A tryptophan on an exposed strand is the landmark of this site, with a second tryptophan nearby and charged side chains at either end. The target is a MORN repeat variant from Mobiluncus mulieris, possibly just one domain of it, and the binder is a nanobody, with both chains numbered sequentially. All structures and binding effects described here were computed rather than measured.

Target sequence: MSTPVISTFTDDYGTEHRVFHDAETGTQTEVWEYGSTSETVVSYRDGTLKWATSKNGRIAKISFYDAARVLHCVDGSAIIEYDESEHPRRIRYYQHGQLHRIDAPAETRYREDGSRESEAWYLCGQLDRDDGPAIVEYDQAGHRRRIRYYQHGQLHRVDGPAVINYDQNGHVRSKQWYRYGLLHREDGPAVINYDQAGNISYEGWFQHDKRIPPQVPLPPGQEVTVTLPENPGVEL

Starting nanobody: EVQLVESGGGLVQAGGSLRLFCAASGFTFSSSPMAWLRQAPGKRREWVALIFRRGSTNYADSVKDRFTISRDNAKNTVSLQMNSLKPEDTAIYFCARLTADGYDLWGQGTQVTVSS

A model of the two together, with the target as the first chain:
Amino acid sequence: MSTPVISTFTDDYGTEHRVFHDAETGTQTEVWEYGSTSETVVSYRDGTLKWATSKNGRIAKISFYDAARVLHCVDGSAIIEYDESEHPRRIRYYQHGQLHRIDAPAETRYREDGSRESEAWYLCGQLDRDDGPAIVEYDQAGHRRRIRYYQHGQLHRVDGPAVINYDQNGHVRSKQWYRYGLLHREDGPAVINYDQAGNISYEGWFQHDKRIPPQVPLPPGQEVTVTLPENPGVEL
Amino acid sequence: EVQLVESGGGLVQAGGSLRLFCAASGFTFSSSPMAWLRQAPGKRREWVALIFRRGSTNYADSVKDRFTISRDNAKNTVSLQMNSLKPEDTAIYFCARLTADGYDLWGQGTQVTVSS
């Protein structure tokens, strides 16, 4: 049985708003349309909102808000975007208005052919992952193209390169070492590039983003001083 | 360029009232809901009130029954009537547009200071 329209309103842009109420669930739905776009907002008894955007009659986006009117969904993604064939294009997880997900990507992107394009890990709005790369990018065959390690929104990895790029066959094409957003490596070149045969084609030695001479070991007592911002927030 | 411009902030004694205004500058083409948010020193920004284009309203519990959001669609403005102000209402108040992607258009904010 369909829920009747309880009111209509045409605003001063000429946009018609229709309101529906489902007394059994206590939900209220407001729909408005402009051009080829339709917006639908469902208000739930517990104060949460569901927002759906359609373009040319096809769903383009679904998002969820908590009672405090921020993006949030405890048991699933907070935003799903769809391509023109209504396949997922981008999935994002939010907690209290910030990108966030524990032990899984907070953002996943897909290509039009349905293949995974990238995954990104966020904690409290910052790129962050302790046990692996915080960003993984894939080619159309599903092989890793690039991985990046982040902590607290900065490129960073102590025990290896923070950035690795791969060719179409899965061979490493480059590696980069970072500490707190700066190119840095104490025991070797901080940038290594490889040719198609797998031979090193370039080495760059860096500490604190400064280029240094090749093959210069760091002497005892000459430490690399990495100064974090006193409040190391999101890198610009 | 579309901008939101807040006005009406200032210093007021506890128990007093202020009215904030938000106007679009340039072209604003949207049937989206509009909101007021605030940020006190050292605190996270918090939602205060929401108004849909047709006039339906929602309020945060902390301001319910003291604040009233309204909109004048002919003037393309949104206002916030703030009554019975408390020192904890001291904050920068922002006008913003709510969309399916969260808040996508922000004003620069207007300061409200409530003295005891």
């Amino acid at each position: 049985m369909s829920t009747p329209v309880i009111s209509t309103f045409t605003d001063d842009y000429g946009t018609e708003h229709r309101v529906f109420h489902d007394a059994e669930t206590g939900t209220q739905t407001e729909v408005w349309e402009y051009g080829s776009t339709s917006e639908t907002v469902v208000s739930y008894r517990d104060g949460t909102l569901k927002w759906a955007t359609s373009k040319n009659g096809r769903i383009a986006k679904i998002s969820f808000y908590d009672a405090a009117r921020v993006l949030h969904c405890v048991d699933g993604s907070a935003i799903i975007e769809y391509d023109e064939s209504e396949h997922p294009r981008r999935i994002r997880y939010y907690q209290h208005g910030q990108l966030h997900r524990i032990d899984a990507p907070a953002e996943t992107r897909y290509r039009e052919d349905g293949s995974r394009e990238s995954e990104a890990w966020y904690l409290c709005g910052q790129l962050d992952r302790d046990d692996g790369p915080a960003i993984v990018e894939y080619d159309q065959a599903g092989h890793r193209r690039r991985i990046r390690y982040y902590q607290h929104g900065q490129l960073h990895r102590v025990d290896g390169p923070a950035v690795i790029n791969y060719d179409q066959n899965g061979h490493v094409r480059s590696k980069q070492w970072y500490r707190y957003g700066l190119l840095h490596r104490e025991d070797g070149p901080a940038v290594i590039n490889y040719d198609q045969a797998g031979n090193i084609s370039y080495e760059g030695w860096f500490q604190h983003d400064k280029r240094i001479p090749p093959q210069v070991p760091l002497p005892p007592g000459q430490e690399v001083t990495v100064t974090l911002p006193e409040n190391p927030g999101v890198e610009l | 360029e579309v901008q939101l411009v807040e006005s009406g902030g200032g210093l007021v004694q506890a128990g007093g009232s202020l009215r904030l205004f938000c106007a679009a500058s340039g072209f604003t083409f949207s049937s989206s809901p509009m909101a007021w948010l605030r940020q006190a020193p050292g605190k996270r920004r918090e939602w205060v009130a929401l108004i849909f284009r047709r006039g339906s309203t929602n309020y945060a519990d902390s301001v319910k029954d003291r604040f009233t959001i309204s909109r004048d669609n002919a003037k393309n403005t949104v206002s916030l009537q703030m009554n019975s102000l408390k020192p904890e209402d001291t904050a920068i108040y922002f006008c913003a547009r709510l969309t399916a992607d969260g808040y996508d258009l922000w004003g620069q904010g207007t300061q409200v200071t409530v003295s005891s």

The first step was L98F/Y103L in CDR3. L98 lay against target W51 and Y65, while Y103 hydrogen-bonded to the backbone of target R69. The pair was a much poorer predicted binder than the start and could not be placed reliably. Phenylalanine may have crowded the target's aromatics, and leucine cannot make the tyrosine's hydrogen bond, but the effects could not be separated.

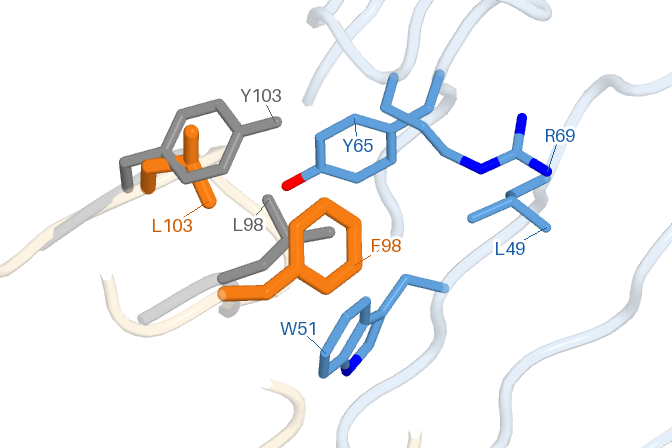
L98F/Y103L laid onto the earlier pose near target W51, Y65 and R69, with old side chains gray, new ones orange and target residues blue. Dashes in these pictures mark polar contacts in a single prediction; the text counts only contacts that most of the models share.

L50F enlarged a CDR2 residue that only grazed target R69. It underperformed badly in silico. No dependable binding mode emerged, so perhaps that light contact concealed a space too tight for a ring.

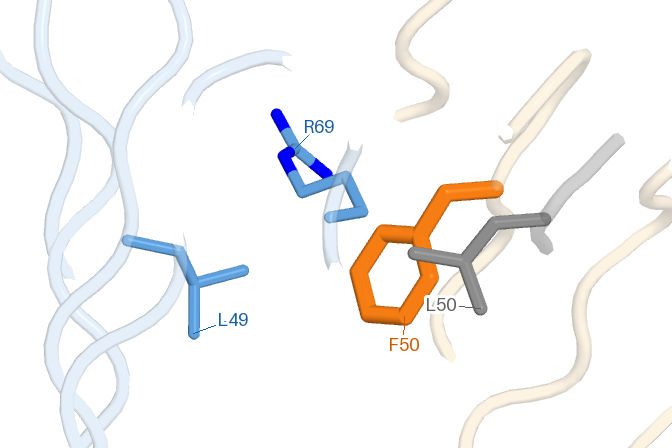
L50F beside target L49 and R69.

Next came A100S in CDR3, where alanine rested on target W51 and made backbone hydrogen bonds to target S63 and Y65. This was a better predicted binder and became the running best. Serine kept those contacts and added a hydrogen bond to target K61, while binder S56 and N58 gained bonds to target E30 and S43. A hydroxyl probably suited this spot because it could reach the lysine with little added bulk.

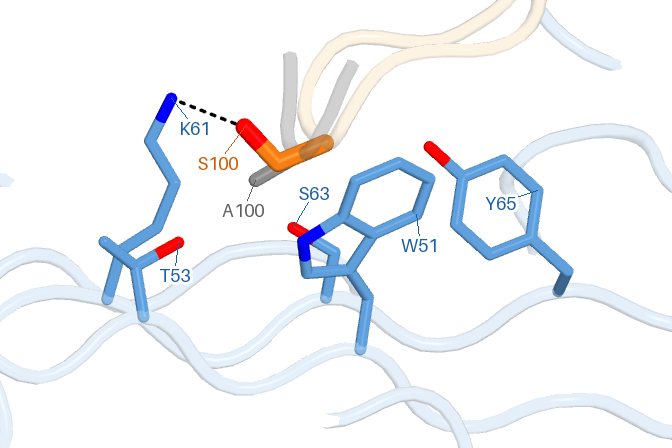
A100S among target W51, K61, S63 and Y65.

R53P replaced a CDR2 arginine that lay along target D11, Y13 and H17 and formed a salt bridge with D11. In silico it fell far below the running best. Proline retained only H17, binder F52 left target W32, and binder S100 lost its backbone bond to target Y65. The loop apparently gave up the salt bridge without finding a good alternative fit.

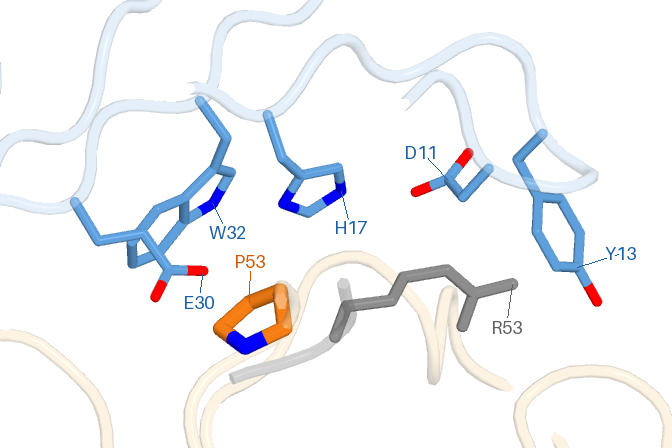
R53P with target D11, Y13, H17 and W32.

S56Y/D101N altered a CDR2 serine hydrogen-bonded to target E30 and a CDR3 aspartate salt-bridged to target K61 and R92. The result was a far poorer predicted binder, with no trustworthy placement. Neutralizing an acid between two basic residues was plausibly costly, though the bulky tyrosine could also have been responsible.

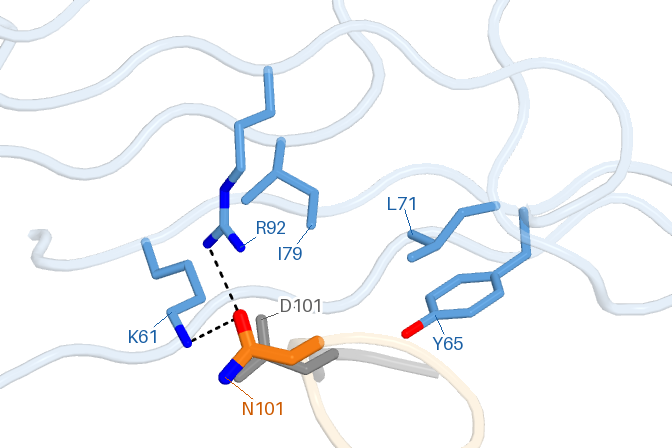
D101N near target K61 and R92.

R53S/S100G shortened both the arginine bridging to target D11 and the serine contacting target W51 and K61. It underperformed by a wide margin in silico. S53 merely brushed target W32, and G100 kept only its backbone bond to target S63. Both positions shed contacts, so either may have contributed.

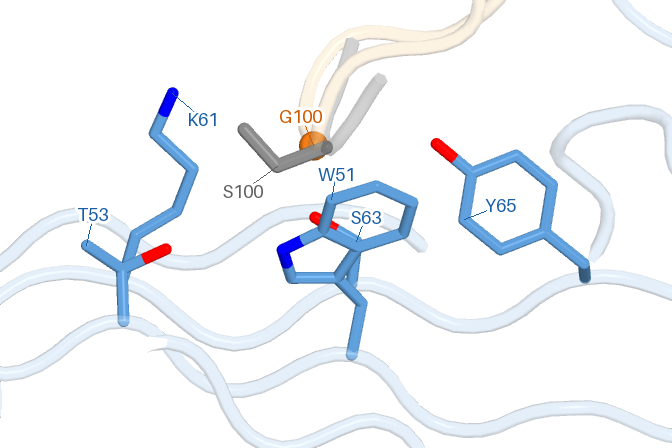
S100G with target W51, K61, S63 and Y65.

In S32L/G102A, the CDR1 serine had no consistent target partner, and the CDR3 glycine made a backbone bond to target Y65. Predicted binding was essentially unchanged, and neither substitution was kept. L32 reached target W51, and A102 touched target L71 while preserving the backbone bond. Losses elsewhere, including the bond from binder N58 to target S43, may have offset this extra hydrophobic contact.

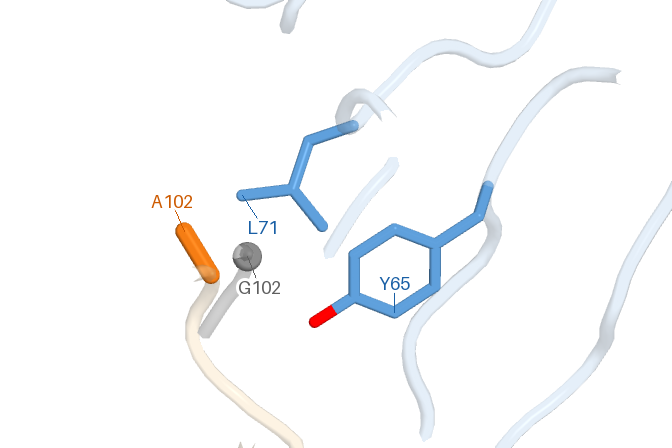
G102A beside target Y65 and L71.

T99F/S100M changed adjacent CDR3 residues whose backbones both bonded to target Y65, with S100 also engaging target W51, K61 and S63. The variant heavily underperformed the A100S design in silico, and its position on the target was unresolved. Backbone hydrogen bonds require a close approach, which the larger side chains may have prevented.

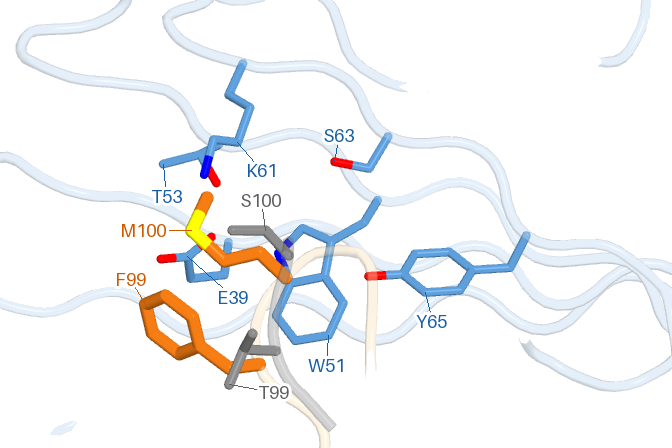
T99F/S100M laid onto the earlier pose near target W51, K61, S63 and Y65.

R53P/R54G removed both CDR2 arginines. R53 had held target D11, Y13 and H17, while R54 hydrogen-bonded to target S7 and lay over F9, H17 and V19. This was a far better predicted binder, and it took over as the running best with S100 retained. P53 now sat against target W32, and the G54 backbone bonded to target E30. In CDR1, S30 reached target Y13 and S31 made a backbone bond to target W32.

Since R53P alone had done badly, R54G made the difference in the proline background, although it was never tried by itself. Glycine's small size and backbone freedom probably let the rigid proline turn settle closer to the sheet.

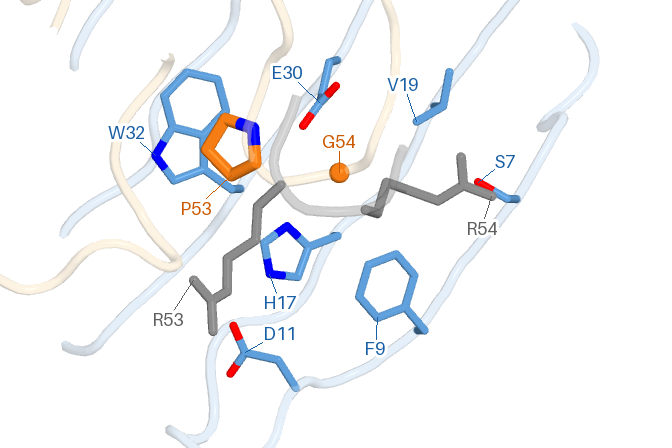
R53P/R54G with target F9, D11, H17, E30 and W32.

S100K/D101N changed the serine hydrogen-bonded to target K61 and the aspartate paired with target K61 and R92. Against the new running best, it was a much poorer predicted binder. K100 found a salt bridge to target E39 and kept its backbone bonds, but N101 managed only a hydrogen bond to target K61. The new ion pair seemingly could not repay the loss of the aspartate's, and a lysine next to target K61 may have added repulsion.

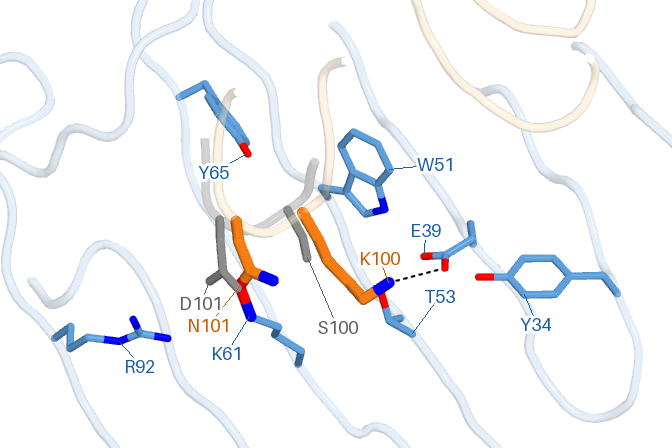
S100K/D101N among target E39, W51, K61 and R92.

In CDR1, S31G/P33I replaced a serine with a backbone bond to target W32 and a proline nestled against target W32 and W51. It underperformed in silico, though less severely than the earlier losing variants. I33 still touched both tryptophans, but G31 scarcely reached W32. Binder F52 also lost target W32, and binder L98 lost target W51. A looser loop or the bulkier isoleucine may have disturbed the fit around these rings.

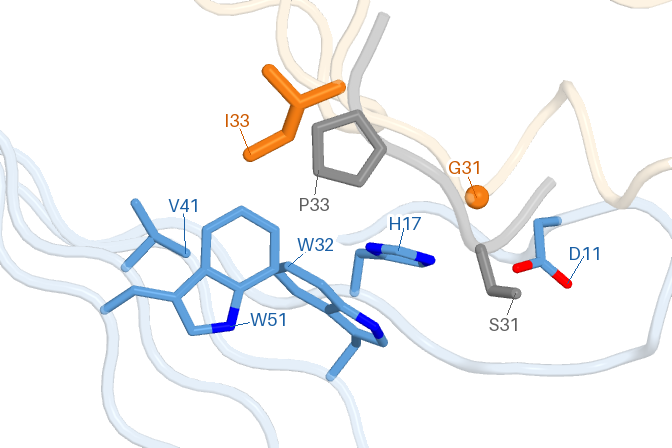
S31G/P33I near target W32 and W51.

N58L/D101W put hydrophobic residues in place of a CDR2 asparagine hydrogen-bonded to target S43 and R69 and the aspartate bridging target K61 and R92. The design came out a far poorer predicted binder. L58 simply leaned on target S43, while W101 spread across target K61, I79 and E81 and made a backbone bond to Y65. Binder Y103 also lost its bond to target R69. Added surface contact was apparently a poor exchange for matched polar partners.

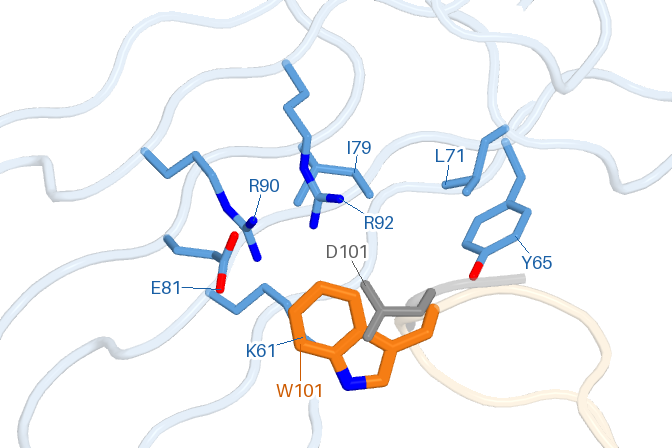
D101W with target K61, I79, E81 and R92.

L98D/S100Y changed the CDR3 leucine lying against target W51 and Y65 and the serine tucked beside target W51 and K61. It lagged far behind in silico and yielded no credible complex. Burying a charge against aromatic rings is usually expensive, and tyrosine may have been too large for the serine's place.

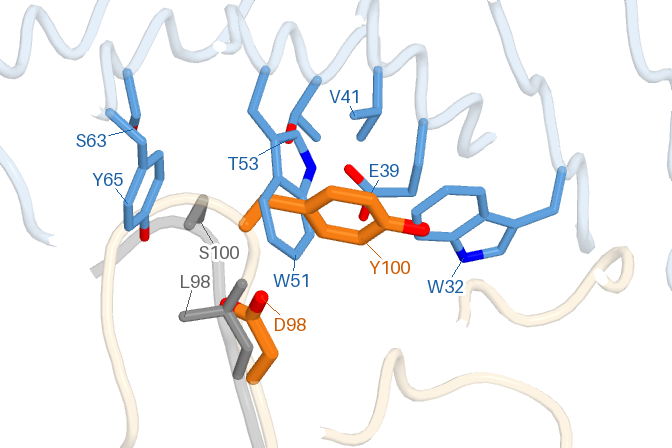
L98D/S100Y laid onto the earlier pose near target W51, S63 and Y65.

G54N/G102L gave side chains to two binder glycines, whose backbones bonded to target E30 and Y65 respectively. This variant also underperformed sharply in silico, and its docking was uncertain. Alanine had been tolerated at 102 alongside S32L, so leucine may have exceeded the room available, or the CDR2 turn may have needed its glycine.

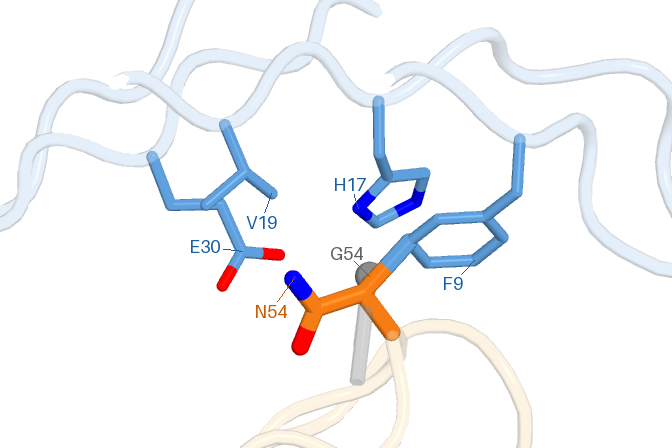
G54N near target F9, H17, V19 and E30.

F52V/S56A trimmed two CDR2 residues. F52 covered target E30, W32, V41 and L49, while S56 touched target Q28 and bonded to E30 through both side chain and backbone. The outcome was a much poorer predicted binder that lacked a well-defined position. Valine probably could not fill the ring's space, and alanine had no hydroxyl to offer the glutamate.

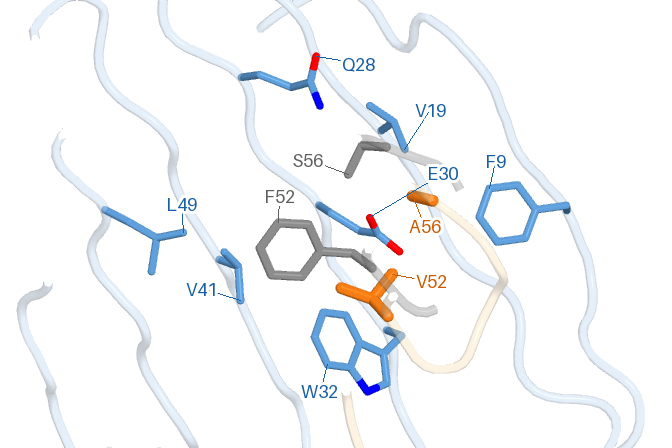
F52V/S56A with target Q28, E30, W32, V41 and L49.

P53A replaced the CDR2 proline resting on target W32. On its own, this substitution underperformed greatly in silico. A53 shifted toward target F9 and H17, and binder S31 and P33 both lost their hold on target W32. This suggests that, with glycine next door, proline helped seat CDR1 as well as its own loop.

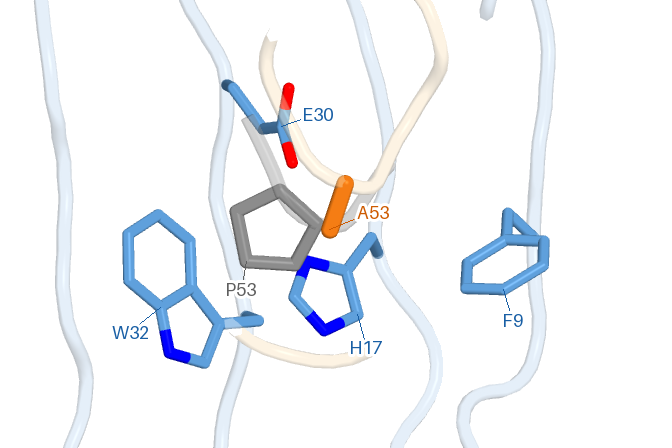
P53A among target F9, H17, E30 and W32.

The best design overall was therefore R53P/R54G/A100S, a far better predicted binder than the start, with a confidently modelled interface.

Final sequence: EVQLVESGGGLVQAGGSLRLFCAASGFTFSSSPMAWLRQAPGKRREWVALIFPGGSTNYADSVKDRFTISRDNAKNTVSLQMNSLKPEDTAIYFCARLTSDGYDLWGQGTQVTVSS

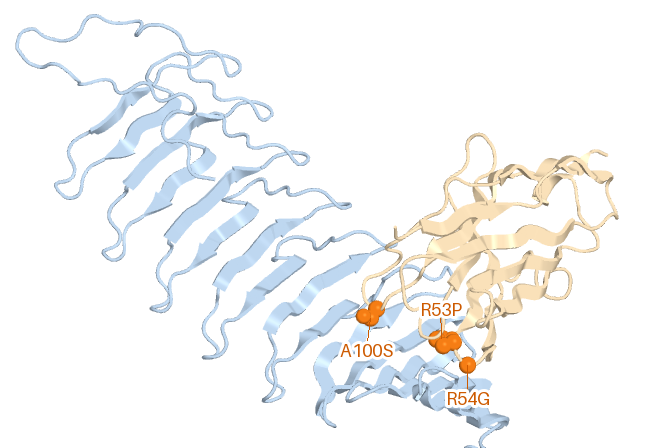
The final complex, with the target pale blue, the binder pale orange and side chains that differ from the start as orange spheres.

For this target, the predictions favor a binder that fits closely around W32 and W51. Binder P33, F52, P53 and L98 supplied the nonpolar surface, and the S31 backbone bonded to target W32. In CDR2, the favored turn had proline at 53 together with glycine at 54. Around it, the predictions favor a small hydroxyl at 56 for target E30, an amide at 58 for target S43 and R69, and leucine rather than phenylalanine at 50.

In CDR3, they favor keeping the backbone of 99, 100 and 102 against target Y65, with serine at 100 for target K61, glycine or possibly alanine at 102, and tyrosine at 103 for the backbone of target R69. An acid at 101 suited target K61 and R92, although it, like many of these positions, was only changed in paired substitutions. The modelling argues against adding bulk along this close backbone contact, placing charge at 98, trading polar partners for hydrophobic surface, or using proline at 53 while arginine remains at 54.